Tuning an antibody Fv against the toxin RelE

The target is the bacterial addiction module toxin RelE: MQYDIVKTKRFKTAYKKVSQLKGFKEDIFVQVVTELAEGNALDATYRDHALMGNLRTFRECHLAPDILLLYQIDKNVLTLALVNIGSHASLFR

The starting Fv, numbered sequentially along each chain, is: VH: QITLKESGPTLVKPTQTLTLTCTFSGFSDSSAAKGASWIRQPPGKALEWLASILSKDNKYYNPSLKSRLTVTKDTSKNQVVLTMTNMDPVDTATYYCARMGLGGLDYWGQGTLVTVSS VL: DIQMTQSPSSLSTSVGDRVTITCRASQDNILFLAWYQQKPGKAPKLLIYDASNLLSGVASRFSGSGSGTDFTFTISSLQPEDVATYFCQQLGLYTLTFGQGTKLEIK

All structures and binding effects here are computed predictions, not experimental findings.

Q: Should the combination of VL L31T, F32M and Y94T be avoided?

A: Yes, predicted binding drops, so the starting design remains the template, the best design so far. In it, VL Leu31 rests against target Ile5, Val30 and Val33, VL Phe32 against target Tyr15 and Phe29, and VL Tyr94 hydrogen-bonds to target Glu35. The candidate cannot be placed reliably, but poorer hydrophobic packing is a plausible cause.

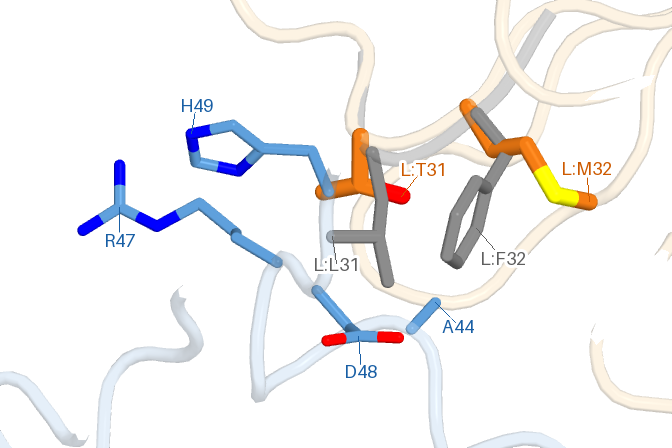
VL L31T and F32M near target Arg47, Asp48 and His49, with the old binder overlaid on the new pose, old side chains gray, new ones orange and target residues blue. Each close-up shows one of several predicted models, with close polar atoms joined by dashes; some don't hold up in repeat predictions, and the text doesn't count them.

Q: Is binding better after VL F32Y alone, or not?

A: It is predicted to be worse. The pose is uncertain, though the added hydroxyl may suit the aromatic patch at target Tyr15 and Phe29 poorly.

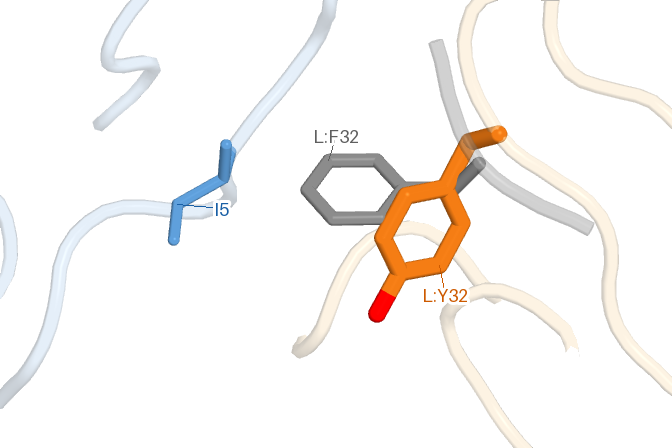
VL F32Y near target Ile5, with the old binder overlaid on the new pose.

Q: Which direction does affinity move with VH N58Y?

A: Predicted affinity stays about level, and the template is kept. Both side chains lie against target Gln31, so the ring apparently adds little.

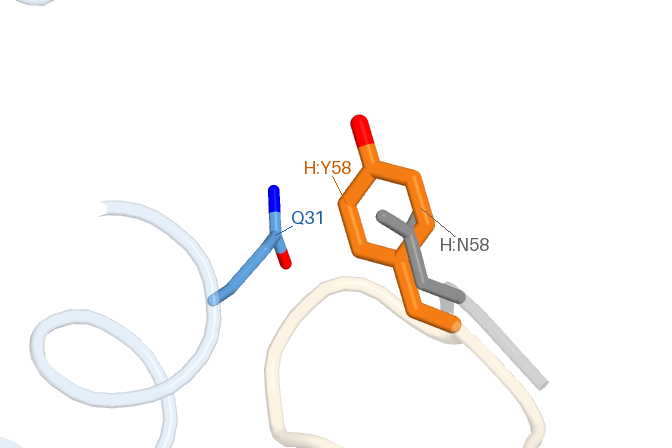
VH N58Y beside target Gln31.

Q: Up, down, or flat: binding after VL Y94R?

A: Far up, in the prediction, and this becomes the template. Arginine keeps tyrosine's contacts with target Thr34 and Glu38, and replaces a hydrogen bond to target Glu35 with salt bridges to both glutamates. A positive charge seems well matched to this acidic stretch of helix.

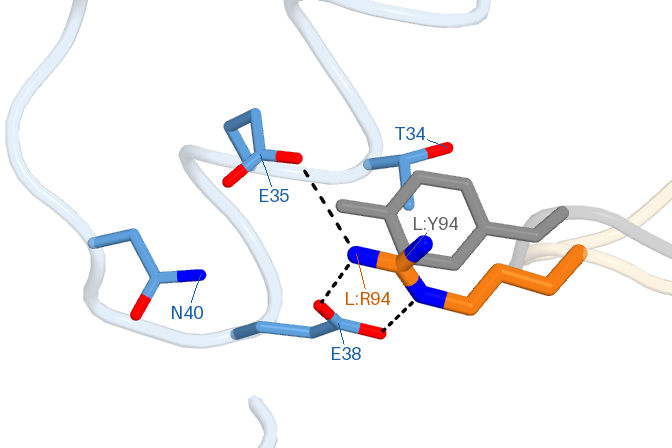
VL Y94R with target Thr34, Glu35 and Glu38.

Q: Should VH N58R with VL F32R and N53Q be avoided?

A: Yes, modelled binding drops sharply, with no dependable pose. Putting a charge where VL Phe32 meets the target's aromatic rings is a likely cost, although the three effects cannot be separated.

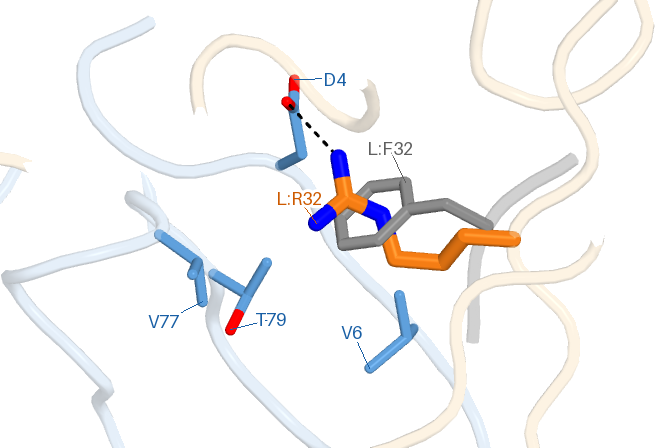
VL F32R near target Asp4, Val6 and Val77, with the old binder overlaid.

Q: Is binding better after VH G103H with VL N29Y and N53D, or not?

A: It is expected to be far worse, and the pose is unresolved. Both VL asparagines only graze the target in the template, whereas VH Gly103 makes a backbone hydrogen bond to target Glu26 that a bulky histidine might disturb.

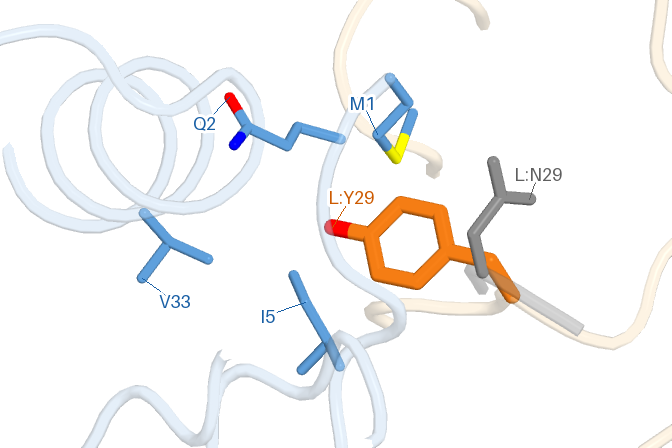
VL N29Y with target Met1, Gln2 and Ile5.

Q: Which way does affinity move with VH S55Y, K56E and G101Y?

A: Downward, by prediction, and the pose shifts. VH Glu56 gains a salt bridge to target Lys25 but loses lysine's hydrogen bond to target Tyr46, while VH Tyr55 gives up serine's bonds to target Asp27. The new charge pair apparently cannot pay for the rearrangement.

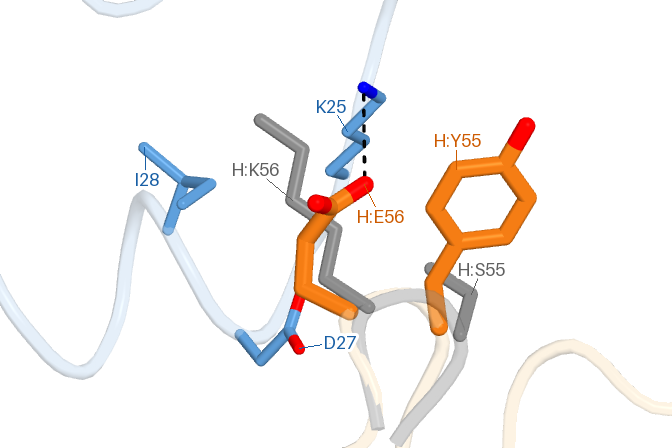
VH K56E and S55Y near target Lys25, Asp27 and Ile28, with the old binder overlaid.

Q: Up, down, or flat: binding after VL L93W?

A: Far down, as computed. VL Leu93 nestles among target Gln2, Ile5, Thr34 and Ala37. Tryptophan is probably too large for that space, though there is no trustworthy pose to confirm it.

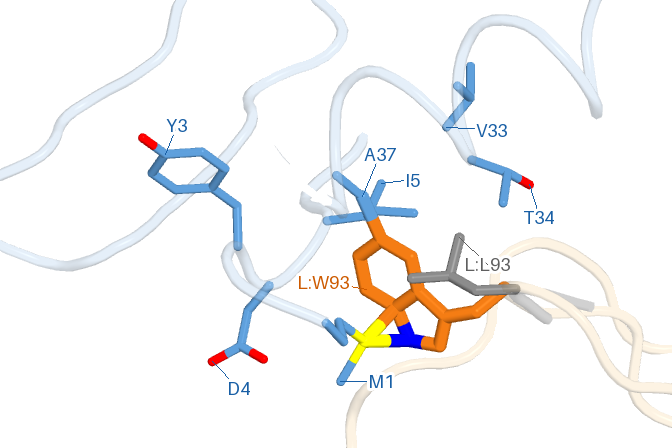
VL L93W with target Ile5, Thr34 and Ala37.

Q: Should VH S55K with VL L31D and R94H be avoided?

A: Yes, predicted binding falls steeply. The pose is uncertain, and each mutation could contribute: VH Lys55 removes a hydroxyl beside target Asp27, VL Asp31 brings charge to a hydrophobic patch, and VL His94 replaces the salt-bridging arginine.

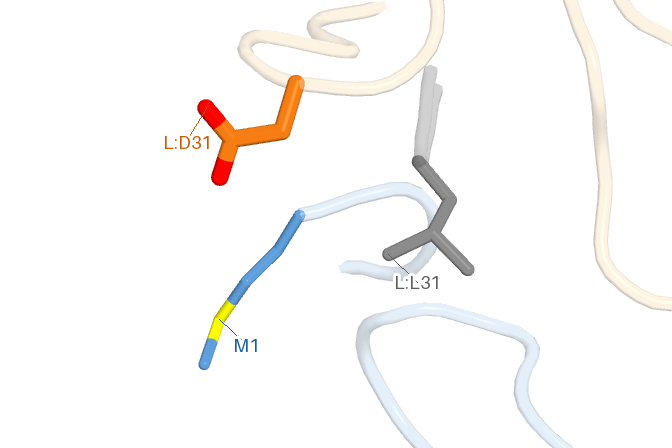
VL L31D near target Met1, with the old binder overlaid.

Q: Is binding better after VH N58Y and G101S with VL L91H, or not?

A: It is modelled as worse. VH Tyr58 still meets target Gln31, VH Ser101 still skims target Glu26, and VL His91 and VH Leu54 gain packing against target Val30. These contacts do not explain the decline.

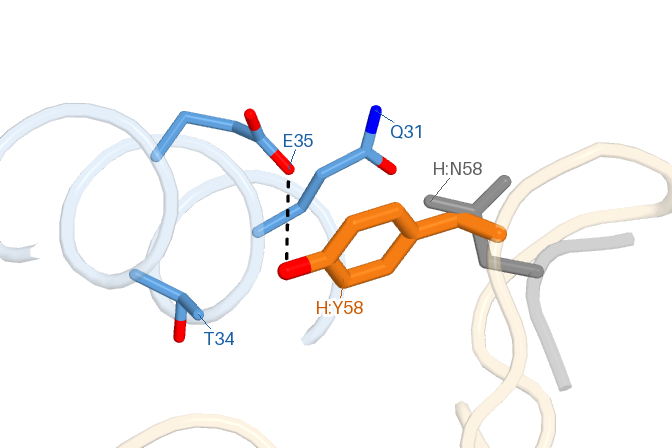
VH N58Y with target Gln31, Thr34 and Glu35.

Q: Which direction does affinity move with VH S55G?

A: Essentially nowhere, in the prediction, so the template keeps serine. The side-chain hydrogen bond to target Asp27 disappears while the backbone one survives, suggesting that the hydroxyl is dispensable.

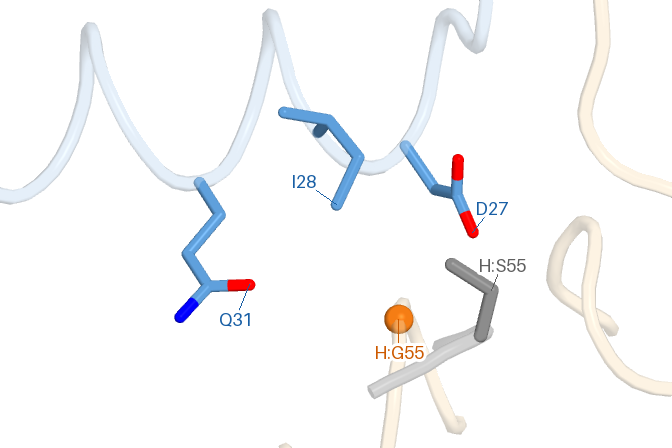
VH S55G with target Asp27, Ile28 and Gln31.

Q: Up, down, or flat: binding after VH G101K?

A: Down, as modelled. Glycine lies at the edge of target Glu26, and lysine merely brushes that residue and target Ser19, forming no salt bridge. The loop may need glycine's flexibility.

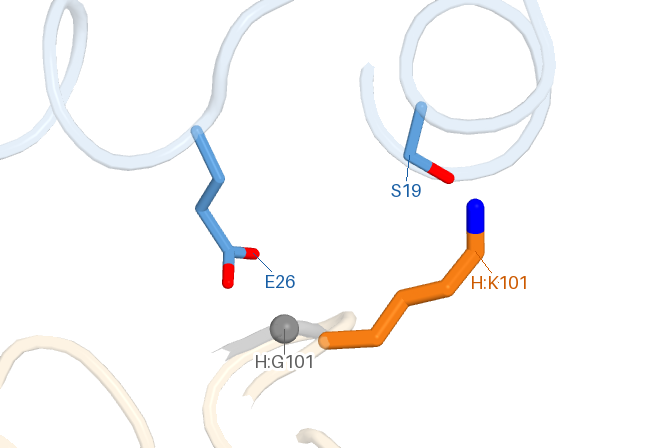
VH G101K with target Ser19 and Glu26.

Q: Should VL R94H on its own be avoided?

A: Yes, computed binding drops heavily. Histidine still touches target Thr34 but loses the salt bridges to target Glu35 and Glu38. It is shorter and mostly uncharged, which suggests that arginine's reach and charge are what count.

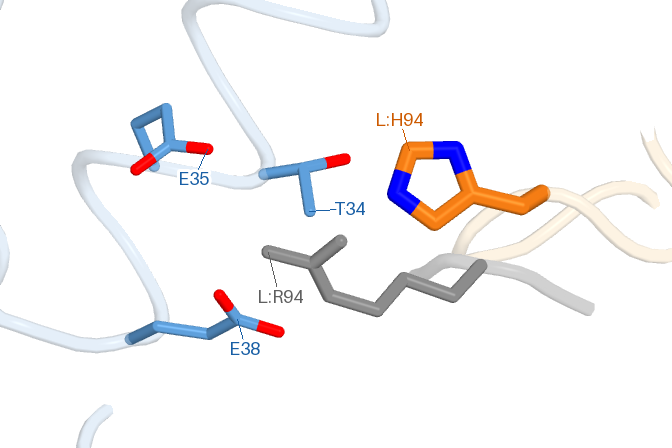
VL R94H with target Thr34, Glu35 and Glu38.

Q: Is binding better after VH N58K and Y60R with VL S52D, or not?

A: Better, the prediction says, and all three enter the template. VL Asp52 turns a glancing contact with target Lys12 into a salt bridge. VH Lys58 stays against target Gln31, and VH Arg60 just reaches target Gln31 and Thr34, where tyrosine had no steady contact. Backbone hydrogen bonds also appear elsewhere, to target Lys12, Gln31 and Thr34. The salt bridge is an appealing explanation, but no mutation is isolated.

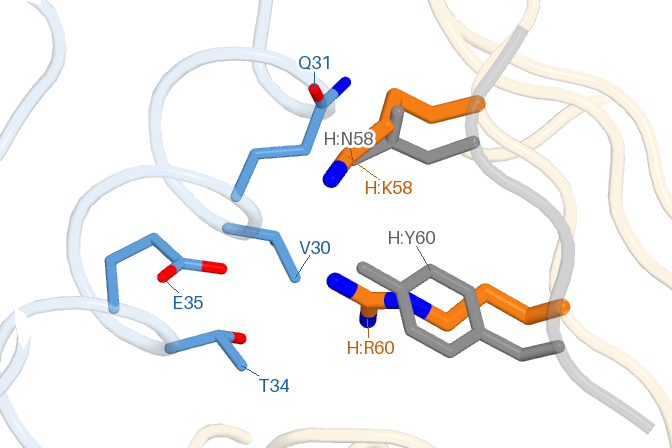
VH N58K and Y60R with target Gln31, Thr34 and Glu35.

Q: Which way does affinity move with VH K34E?

A: Upward, as predicted, making this the template. Lysine only grazes target Asp27, whereas glutamate forms a salt bridge with target Lys25. VH Arg60 also gains a hydrogen bond to target Thr34, and VH Met100 settles against target Asp27. These gains seem to outweigh the repulsion between VH Glu34 and that aspartate.

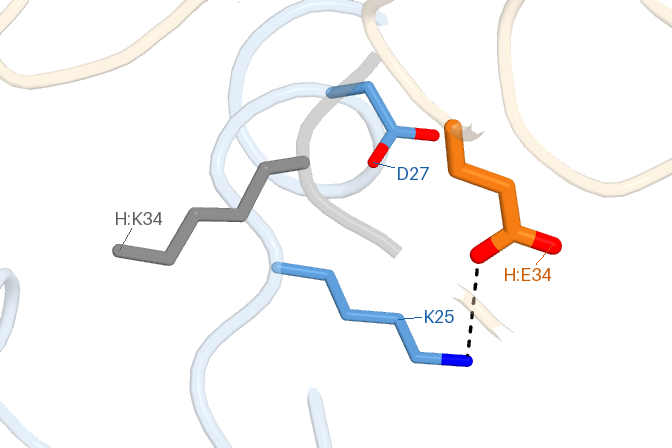
VH K34E near target Lys25 and Asp27, with the old binder overlaid.

Q: Up, down, or flat: binding after VH S55F and G101K with VL F32Y?

A: Far down, by computation. VL Tyr32 gains a hydrogen bond to target Tyr15, but VH Phe55 loses those to target Asp27 and Gln31, and VH Lys101 loses the backbone bond that glycine now makes to target Glu26. Neighbouring VH contacts go too. G101K and F32Y each fare worse alone, so the cost is probably shared.

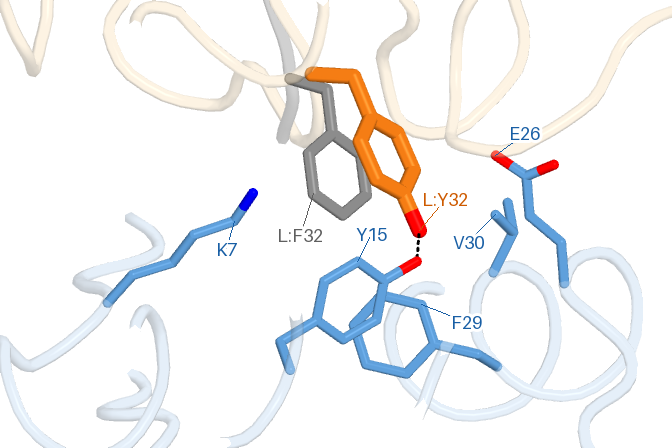
VL F32Y with target Tyr15, Glu26 and Phe29.

Q: Should VH G104F be avoided?

A: Yes, expected binding plunges, and the candidate has no reliable placement. VH Gly104 hardly contacts target Glu26, but a large ring could distort the adjoining backbone that holds this glutamate.

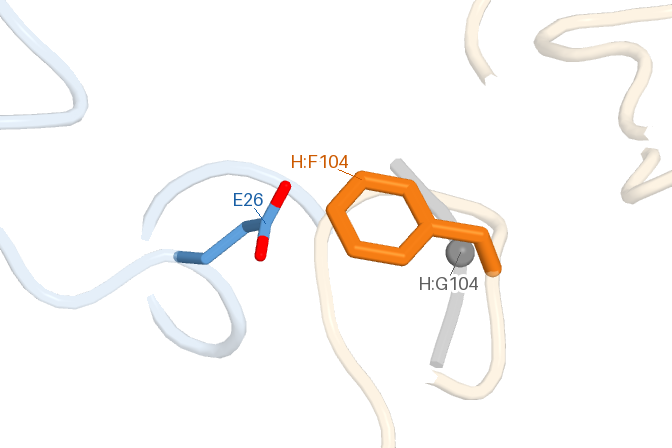
VH G104F beside target Glu26.

Q: Is binding better after VH S28Q, or not?

A: Not better; it is predicted to be about the same, and the template stands. Neither side chain makes lasting contact with the target.

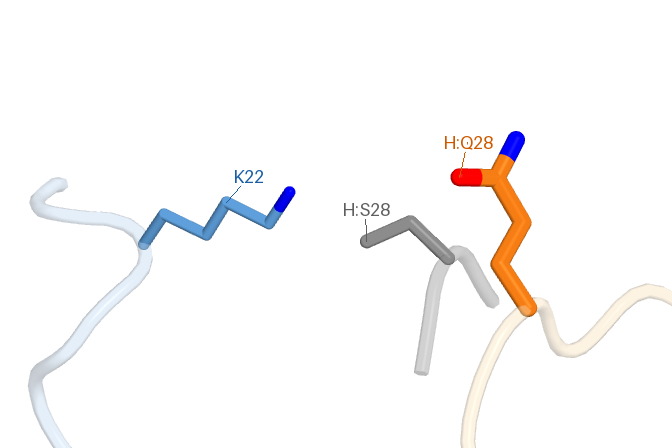
VH S28Q with target Lys22.

The best design overall carries VH K34E, N58K and Y60R with VL S52D and Y94R, and is predicted to bind far better than the start: VH: QITLKESGPTLVKPTQTLTLTCTFSGFSDSSAAEGASWIRQPPGKALEWLASILSKDKKRYNPSLKSRLTVTKDTSKNQVVLTMTNMDPVDTATYYCARMGLGGLDYWGQGTLVTVSS VL: DIQMTQSPSSLSTSVGDRVTITCRASQDNILFLAWYQQKPGKAPKLLIYDADNLLSGVASRFSGSGSGTDFTFTISSLQPEDVATYFCQQLGLRTLTFGQGTKLEIK

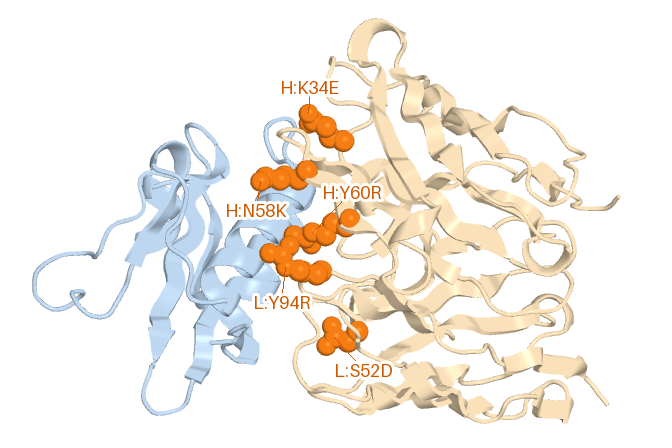
The whole final complex, with the target pale blue, the binder pale orange and side chains that differ from the start as orange spheres.

For this target, the predictions favor a hydrophobic centre bordered by matched charges. At the centre, VL Leu31, Phe32 and Leu93 cover target Ile5, Tyr15, Phe29, Val30, Val33 and Ala37. Around it, the clearest preference is for arginine at VL 94, facing target Glu35 and Glu38, followed by glutamate at VH 34, facing target Lys25. VL Asp50 pairs with target Lys7 and Lys12. VL Asp52, also at target Lys12, is favored as part of a set with VH Lys58 and Arg60, which meet target Gln31 and Thr34.

The predictions also favor small residues where backbone hydrogen bonds do the work: glycines at VH 101, 103 and 104 around target Glu26, and serine or glycine at VH 55 beside target Asp27. They argue against bulk at those sites or at VL 93, added polarity at VL 31 and 32, and loss of charge at VL 94, although the warnings for VH 55, VH 103 and VL 31 rest only on combined mutations.